# Fitting a nanobody to a DUF1667 protein

How do you grip a surface where greasy side chains lie among charges and exposed backbone? A DUF1667 domain-containing protein from Bacillota poses this problem across a helix, a short strand and adjoining loops. Covering its hydrocarbon releases water favorably, but any polar group buried along the way needs a new partner.

Target sequence: MKLTCIVCPLGCDIEIEEDDGKILNISGYNCPRGKLFAQTEFFNPQRMVTTIVSLDGADHPYLPVISDGEVPKKKLKHCIELLKTTRVQAPVTMGDIVLENILDTGINIIAAKTATLEK

Starting nanobody: QVQLVETGGGLVQPGGSLKLSCAASGSTDSIISMGWYRQAPGKQRELVATMTSNGNPYSEDSVKGRFTISRDNAKNTVYLQMNSLKPEDTAVYYCNAYVRGKFVKQYWGQGTQVTVSS

Structure prediction before any mutation:
Amino acid sequence: MKLTCIVCPLGCDIEIEEDDGKILNISGYNCPRGKLFAQTEFFNPQRMVTTIVSLDGADHPYLPVISDGEVPKKKLKHCIELLKTTRVQAPVTMGDIVLENILDTGINIIAAKTATLEK
Amino acid sequence: QVQLVETGGGLVQPGGSLKLSCAASGSTDSIISMGWYRQAPGKQRELVATMTSNGNPYSEDSVKGRFTISRDNAKNTVYLQMNSLKPEDTAVYYCNAYVRGKFVKQYWGQGTQVTVSS
């Protein structure tokens, strides 16, 4: 399993030797944070949530949203399914919390764009 | 406003089963998801299972295959079928609803005790 470390500008090429869900070896990192990144990516990968929600009262029917942190990858599909049923009302300011603490992750979903009322 | 009432908790032997119910009342047409959390003594509340209003379920790994969430849209009720219960499933189980508005808000029930005797 190969990863590019994103925790610092070096962009280390990390290799994880694994067998049956266990790490045998991690190599290629140059700092403790790179090793931690590799372990986390192997056992509990994390992802940002980016999608759209339905929007009422604007001149367009959708609002782009993003998470304000990463969620476990295993929850990502259901986060998106929940957000498909979410509807917000204009006006909305970029950064407004659309949904707090999604799926008990401690992570909020926020507006990625300002949407004003339709004239 | 949404009110949530849980029923179905109780005492059960390991390996047994229970079915929890959560009935929603009030502004129920604004509910976008309903689900179950649990809190064991001395532990943080954790998500158990949830279902969107359009029927998409999710269960945490610790209960997957043993617990099944389902819903009755006409009654605004969600159920948690709990099979193969273990002592570590002992907790207060809370119903939760995500409700749309200016922002999405969460509503909670009072909780129902589930005890799995050793």

All structures and binding outcomes here are computed, and none has been checked by experiment. Numbering runs sequentially along each chain, without an antibody scheme. Target residues are always labelled as such; the rest belong to the binder. At each step, a script mutates the reference, the best design so far.

## Around the target's helix and loops

Where does the variant with p.Ile32Leu, p.Ser53Gly and p.Tyr98Phe land relative to the starting reference?

Prediction: Far below it. In CDR3, Phe98 still touches target Leu99 but loses target Leu82 and, lacking a hydroxyl, the hydrogen bonds to the backbone of target Asn101 and Leu103. In CDR1, Leu32 keeps target Thr86 but releases target Leu82 and Thr85, while Gly53 gives up only a glancing contact. The hydroxyl probably matters, though this step does not isolate it.

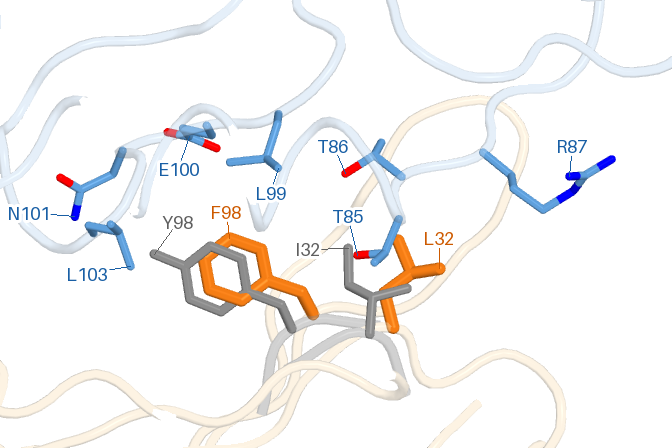
Mutations p.Tyr98Phe and p.Ile32Leu (old side chains gray, new orange) near target Thr86, Leu99, Asn101 and Leu103 (blue). Only one of the repeated predictions is pictured each time, with dashes for its possible hydrogen bonds; the discussion ignores those that don't recur across predictions.

Would p.Val104Ile in CDR3 be worth keeping?

Prediction: No, modelled binding declines. Isoleucine preserves valine's backbone bond to target Val98 and contact with target Leu99, and adds packing against target Thr86 and Val98. These contacts do not explain the decline.

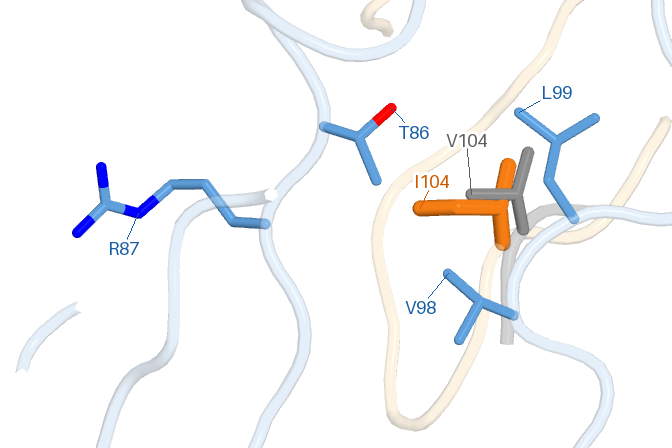
Mutation p.Val104Ile beside target Thr86, Val98 and Leu99.

Does p.Thr50Glu in CDR2 strengthen the predicted hold on the target?

Prediction: Yes, and it enters the reference. Threonine only grazes target Leu103, whereas the longer glutamate rests against target His78 and hydrogen-bonds to it, a plausible source of the gain.

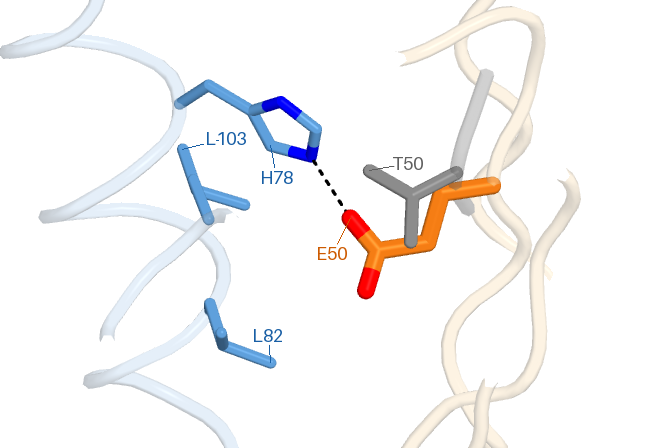
Mutation p.Thr50Glu beside target His78, Leu82 and Leu103.

## CDR2 on the helix, CDR3 along the loop

Where do p.Thr52Ile, p.Phe103Tyr and p.Gln106His together place the design?

Prediction: Above the reference, so all three carry forward. Thr52 touches target Thr85 alone, while the greasier Ile52 also covers target Glu81 and Leu82. Tyr103 keeps phenylalanine's contacts with target Ile97, Val98 and Glu100, and His106 adds a bond to the backbone of target Asn101. Any of them may contribute.

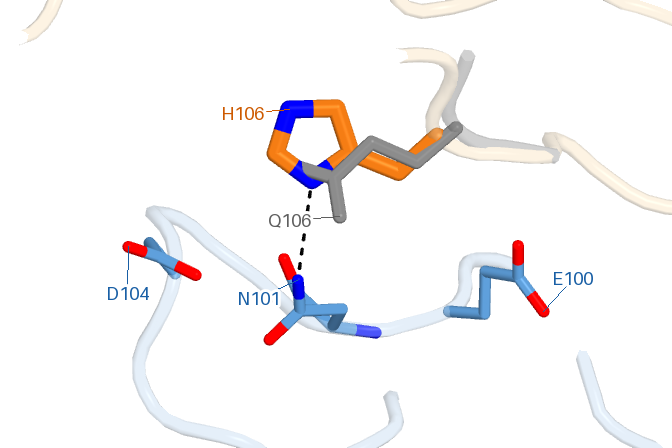
Mutation p.Gln106His beside target Glu100, Asn101 and Asp104.

Would p.Ile52Phe with p.Tyr103Asp be worth adopting?

Prediction: No, expected binding declines sharply. The variant has no reliable placement, so its contacts are unknown. Phenylalanine may crowd the helix, and aspartate would replace a packing ring with negative charge near target Glu100.

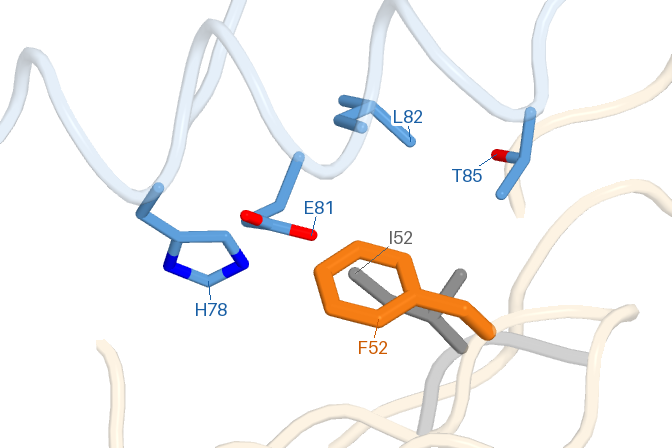
Mutation p.Ile52Phe beside target His78, Glu81, Leu82 and Thr85.

Do p.Ile52Ser, p.Tyr58Ile and p.Tyr103Lys tighten the modelled grip?

Prediction: No, it becomes much weaker. Little Ser52 loses target Glu81 and Leu82, although Ile58 keeps target His78 and picks up target Glu81. Lys103 forms a salt bridge with target Glu100 but leaves target Val98. The charge pair apparently cannot repay the lost packing.

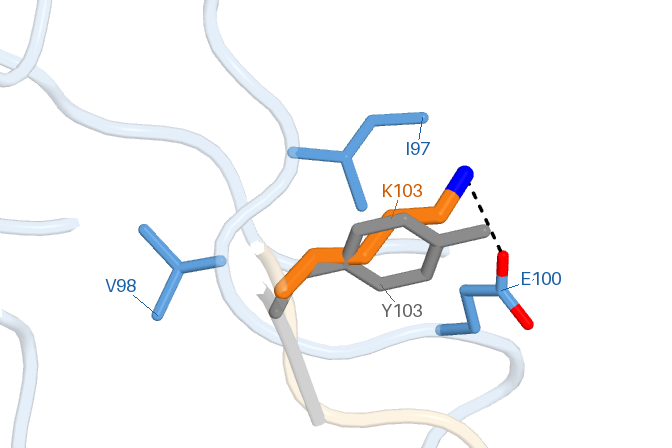
Mutation p.Tyr103Lys beside target Ile97, Val98 and Glu100.

Where does a variant carrying p.Ser33Ile, p.Tyr103Lys and p.Lys105Phe rank?

Prediction: Far below the reference, with no trustworthy docking. Beforehand, Ser33 skims target Leu82 and Lys105 leans on target Glu100. Losing the ring at 103 is a recurring suspect, but either companion could also hurt.

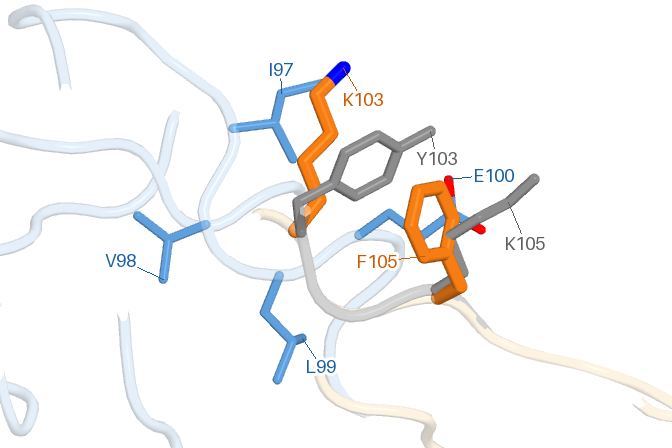
Mutations p.Tyr103Lys and p.Lys105Phe, overlaid on the reference pose, near target Ile97, Val98 and Glu100.

## The helix end and the adjoining strand

Would p.Asn54Thr with p.Arg100Asn be worth keeping?

Prediction: Not especially; computed binding barely changes, and the reference stays. Position 54 remains marginal. Asn100 retains arginine's bond to the backbone of target Thr85 and adds one to that of target Arg87. Losses elsewhere, including Tyr103's packing against target Ile97 and Glu100, may cancel the benefit.

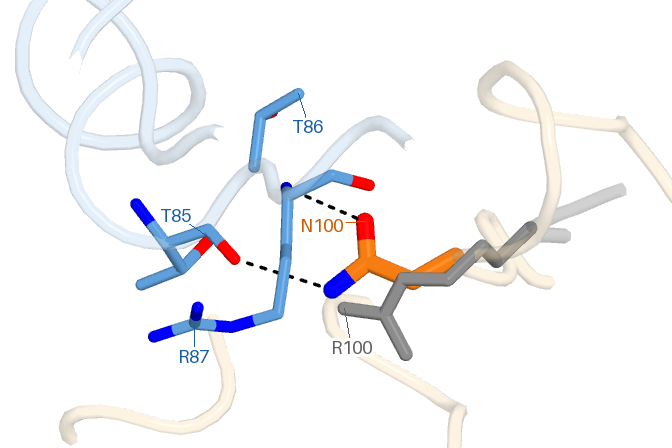
Mutation p.Arg100Asn beside target Thr85, Thr86 and Arg87.

Do p.Asn54Thr and p.Asn56Leu strengthen predicted binding?

Prediction: No, it weakens. Thr54 still just brushes target Thr85. Leu56 settles against target His78 and Glu81, where asparagine has no lasting contact, but Glu50 loses its bond to target His78 and Arg45 its salt bridge to target Asp104. The trade seems unfavorable here.

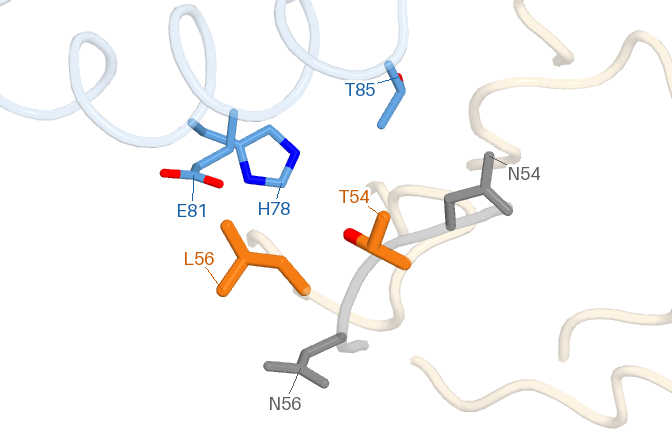
Mutations p.Asn56Leu and p.Asn54Thr near target His78, Glu81 and Thr85.

Where does p.Ser53Ile alone land?

Prediction: Below the reference. Serine makes no stable contact, and isoleucine scarcely reaches target Thr85. Meanwhile Arg100 lets go of target Thr85 and Arg87, suggesting an indirect cost.

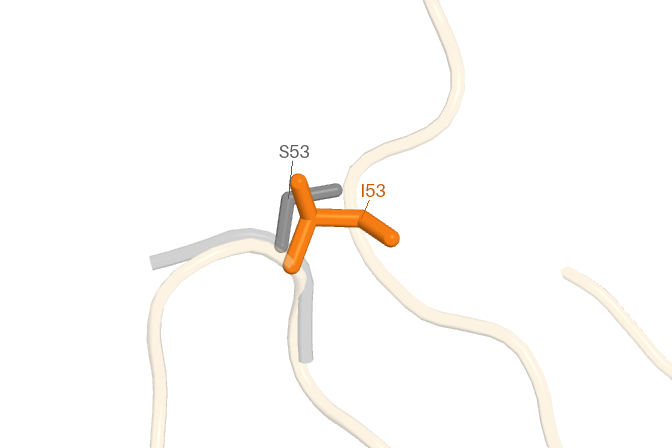
Mutation p.Ser53Ile, with no target residue near enough to draw.

## The patch around target Leu82 and Leu99

Would p.Val104Tyr with p.His106Ser be worth adopting?

Prediction: Not especially; modelled binding holds level, and the reference stands. Tyr104 keeps valine's backbone pairing, reaches target Thr86 and bonds to the backbone of target Arg87. The short Ser106 forfeits histidine's bonds to target Glu100 and Asn101. These effects may offset each other, and position 104 evidently has room for a ring.

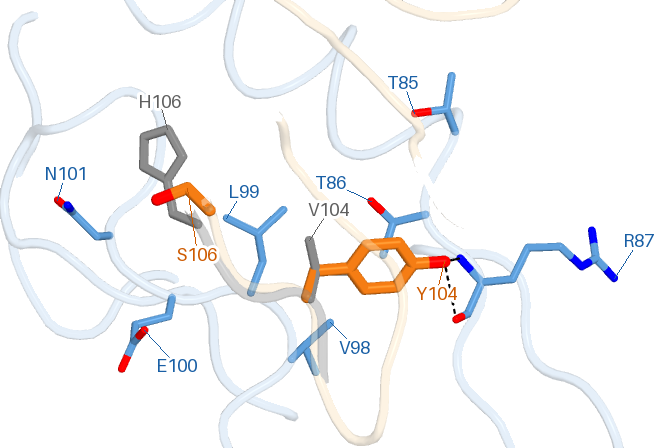
Mutations p.Val104Tyr and p.His106Ser near target Thr86, Arg87, Glu100 and Asn101.

Do p.Glu50Arg, p.Tyr98Arg and p.Val104Arg strengthen the computed hold?

Prediction: No, it weakens greatly, and no dependable pose emerges. Arginines replace the partner of target His78 and the side chains covering target Leu82 and Leu99. Burying charge against those leucines is probably costly.

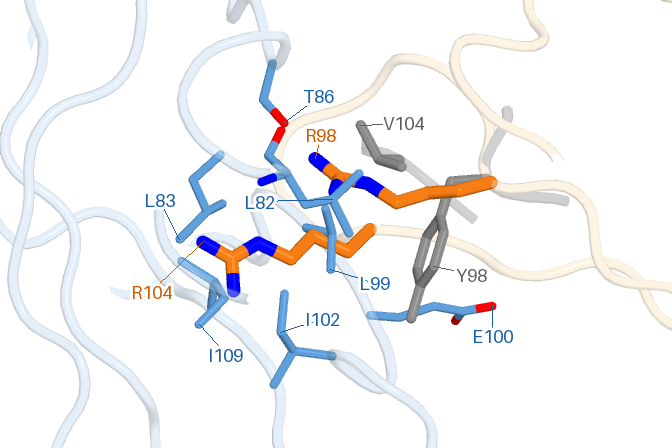
Mutations p.Tyr98Arg and p.Val104Arg, overlaid on the reference pose, near target Leu82, Thr86 and Leu99.

Where do p.Tyr103Gln and p.Lys105Asn leave the design?

Prediction: Far below the reference, with its placement uncertain. The original residues together cover target Ile97, Val98 and Glu100, and smaller polar amides presumably offer too little hydrocarbon for that job.

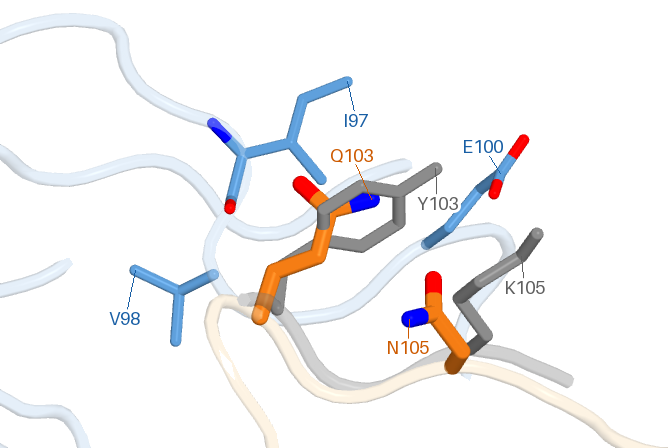
Mutations p.Tyr103Gln and p.Lys105Asn near target Ile97, Val98 and Glu100.

Would p.Ile52Val with p.Tyr103Phe be worth keeping?

Prediction: No, expected binding declines. Phe103 retains tyrosine's packing partners, but the shorter Val52 loses target Glu81 and Leu82, and Arg100 drops its bond to target Thr85. This points toward position 52 without proving it responsible.

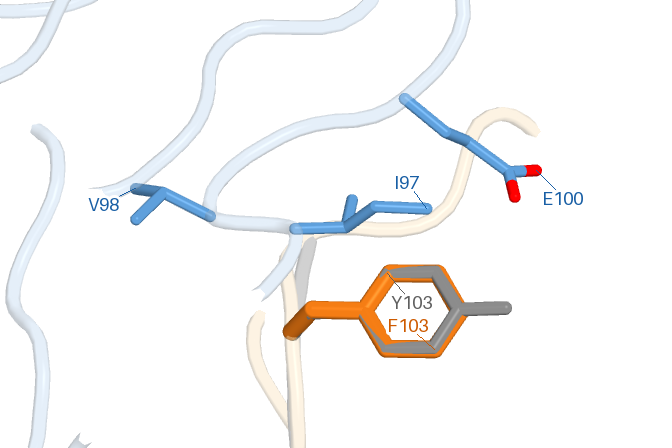
Mutation p.Tyr103Phe beside target Ile97, Val98 and Glu100.

Does p.Tyr98Ile tighten the predicted grip?

Prediction: No, it becomes far weaker, leaving no credible pose. Tyrosine covers target Leu82 and Leu99 while bonding to the backbone of target Asn101 and Leu103. This lone mutation suggests that hydrophobicity cannot substitute for the ring's reach and polar tip.

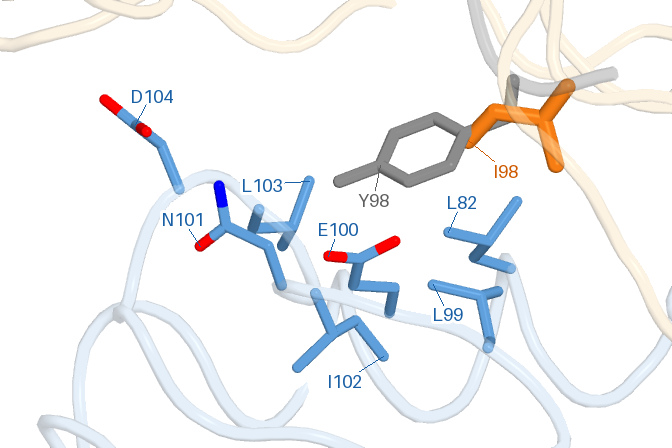
Mutation p.Tyr98Ile beside target Leu82, Leu99, Asn101 and Leu103.

## The turns of CDR2 and CDR3

Where does p.Ser53Ile combined with p.Arg100Asn land?

Prediction: Above the reference, and both carry forward. Asn100 bonds to the backbone of target Thr85 and Arg87, adds packing against target Thr86 and removes a positive charge near target Arg87. Ile53, like serine, has no steady partner. The binder shifts, bringing Ile32 onto target Thr85 and Thr86 and Leu47 onto target Leu103, while Glu50 leaves target His78. Neither mutation brings a gain in its earlier setting, so they may cooperate through this shift.

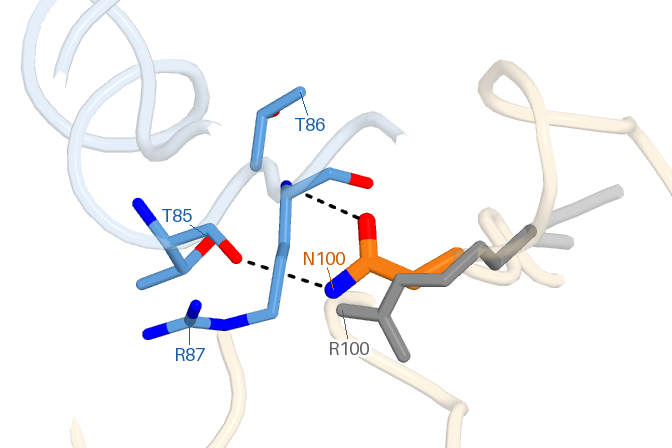
Mutation p.Arg100Asn beside target Thr85, Thr86 and Arg87.

Would p.Gly101Gln be worth adopting?

Prediction: No, modelled binding falls steeply. Glycine lightly touches target Arg87, Val88 and Gln89, whereas glutamine finds no lasting contact. The turn may need glycine's small size or unusual backbone freedom.

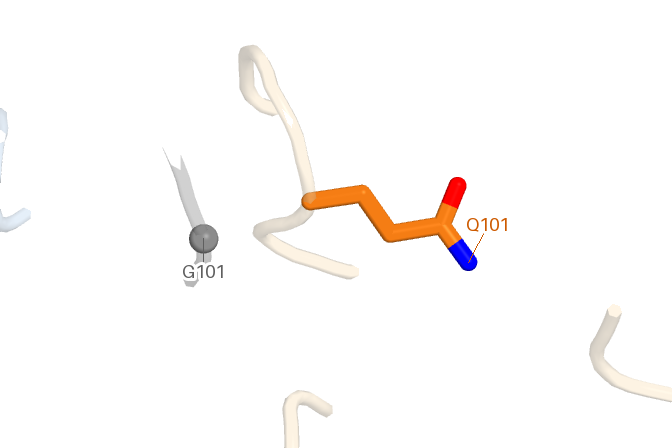
Mutation p.Gly101Gln, with no target residue near enough to draw.

Do p.Gly55Lys, p.Pro57Ile and p.Gly101Tyr strengthen computed binding?

Prediction: No, it gets much weaker. From formerly marginal positions, Lys55 forms a salt bridge with target Glu81 and Ile57 makes a backbone bond to target His78. However, Tyr101 finds no partner, and the binder moves, separating Ile32 from target Thr85 and Thr86. Replacing Gly101 is again a likely cause.

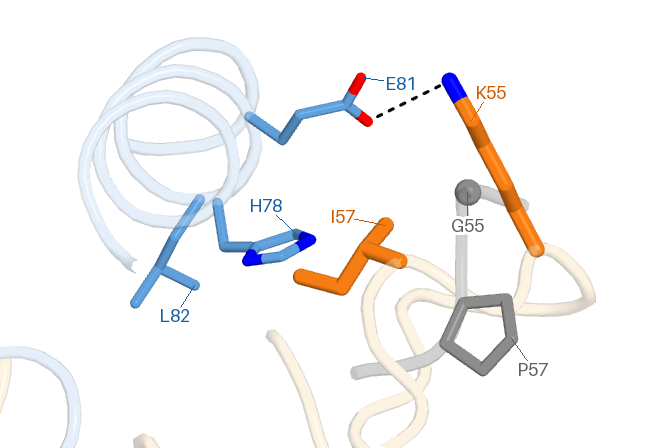
Mutations p.Pro57Ile and p.Gly55Lys near target His78, Glu81 and Leu82.

## The whole interface

The best design carries p.Thr50Glu, p.Thr52Ile, p.Ser53Ile, p.Arg100Asn, p.Phe103Tyr and p.Gln106His. Its interface is confidently modelled, and its predicted binding is far better than the start's.

Final sequence: QVQLVETGGGLVQPGGSLKLSCAASGSTDSIISMGWYRQAPGKQRELVAEMIINGNPYSEDSVKGRFTISRDNAKNTVYLQMNSLKPEDTAVYYCNAYVNGKYVKHYWGQGTQVTVSS

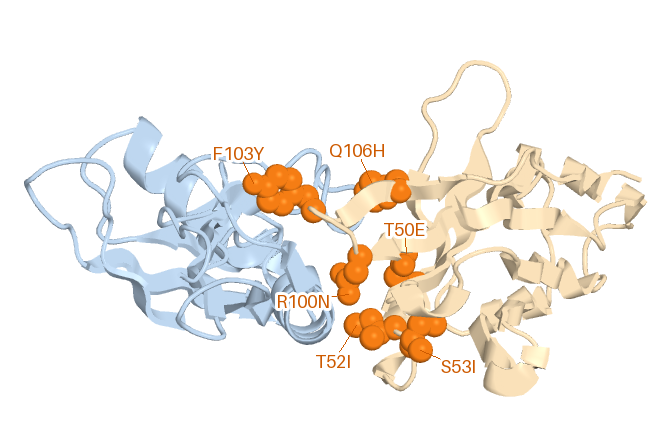
The final complex, with the target pale blue, the binder pale orange and mutated side chains as orange spheres.

The predictions favor a CDR3 that combines hydrophobic packing with bonds to the target's backbone. Tyr98 covers target Leu82 and Leu99, Val104 pairs with target Val98, and an aromatic ring at 103 lies along the same loop, finally meeting target Val88, Val92, Asp96 and Val98. Asn100, when accompanied by Ile53, suits the strand edge, where Lys102 also bonds, and His106 holds the backbone of target Glu100.

On the helix, they favor medium-sized hydrocarbon at Ile32 and Ile52, flanked by Tyr58. Glu50 helps when introduced, though it ends up against target Leu103. In the unmutated framework, Glu60 and Asp61 pair with target Lys75 and Lys74, and Tyr37 and Leu47 meet target Asp104.

The predictions argue against replacing Tyr98 or Gly101 and, less directly, against shrinking Ile52, giving up the ring at 103 or putting arginines over the target's leucines. They favor a new contact only when the rest of the interface can afford it.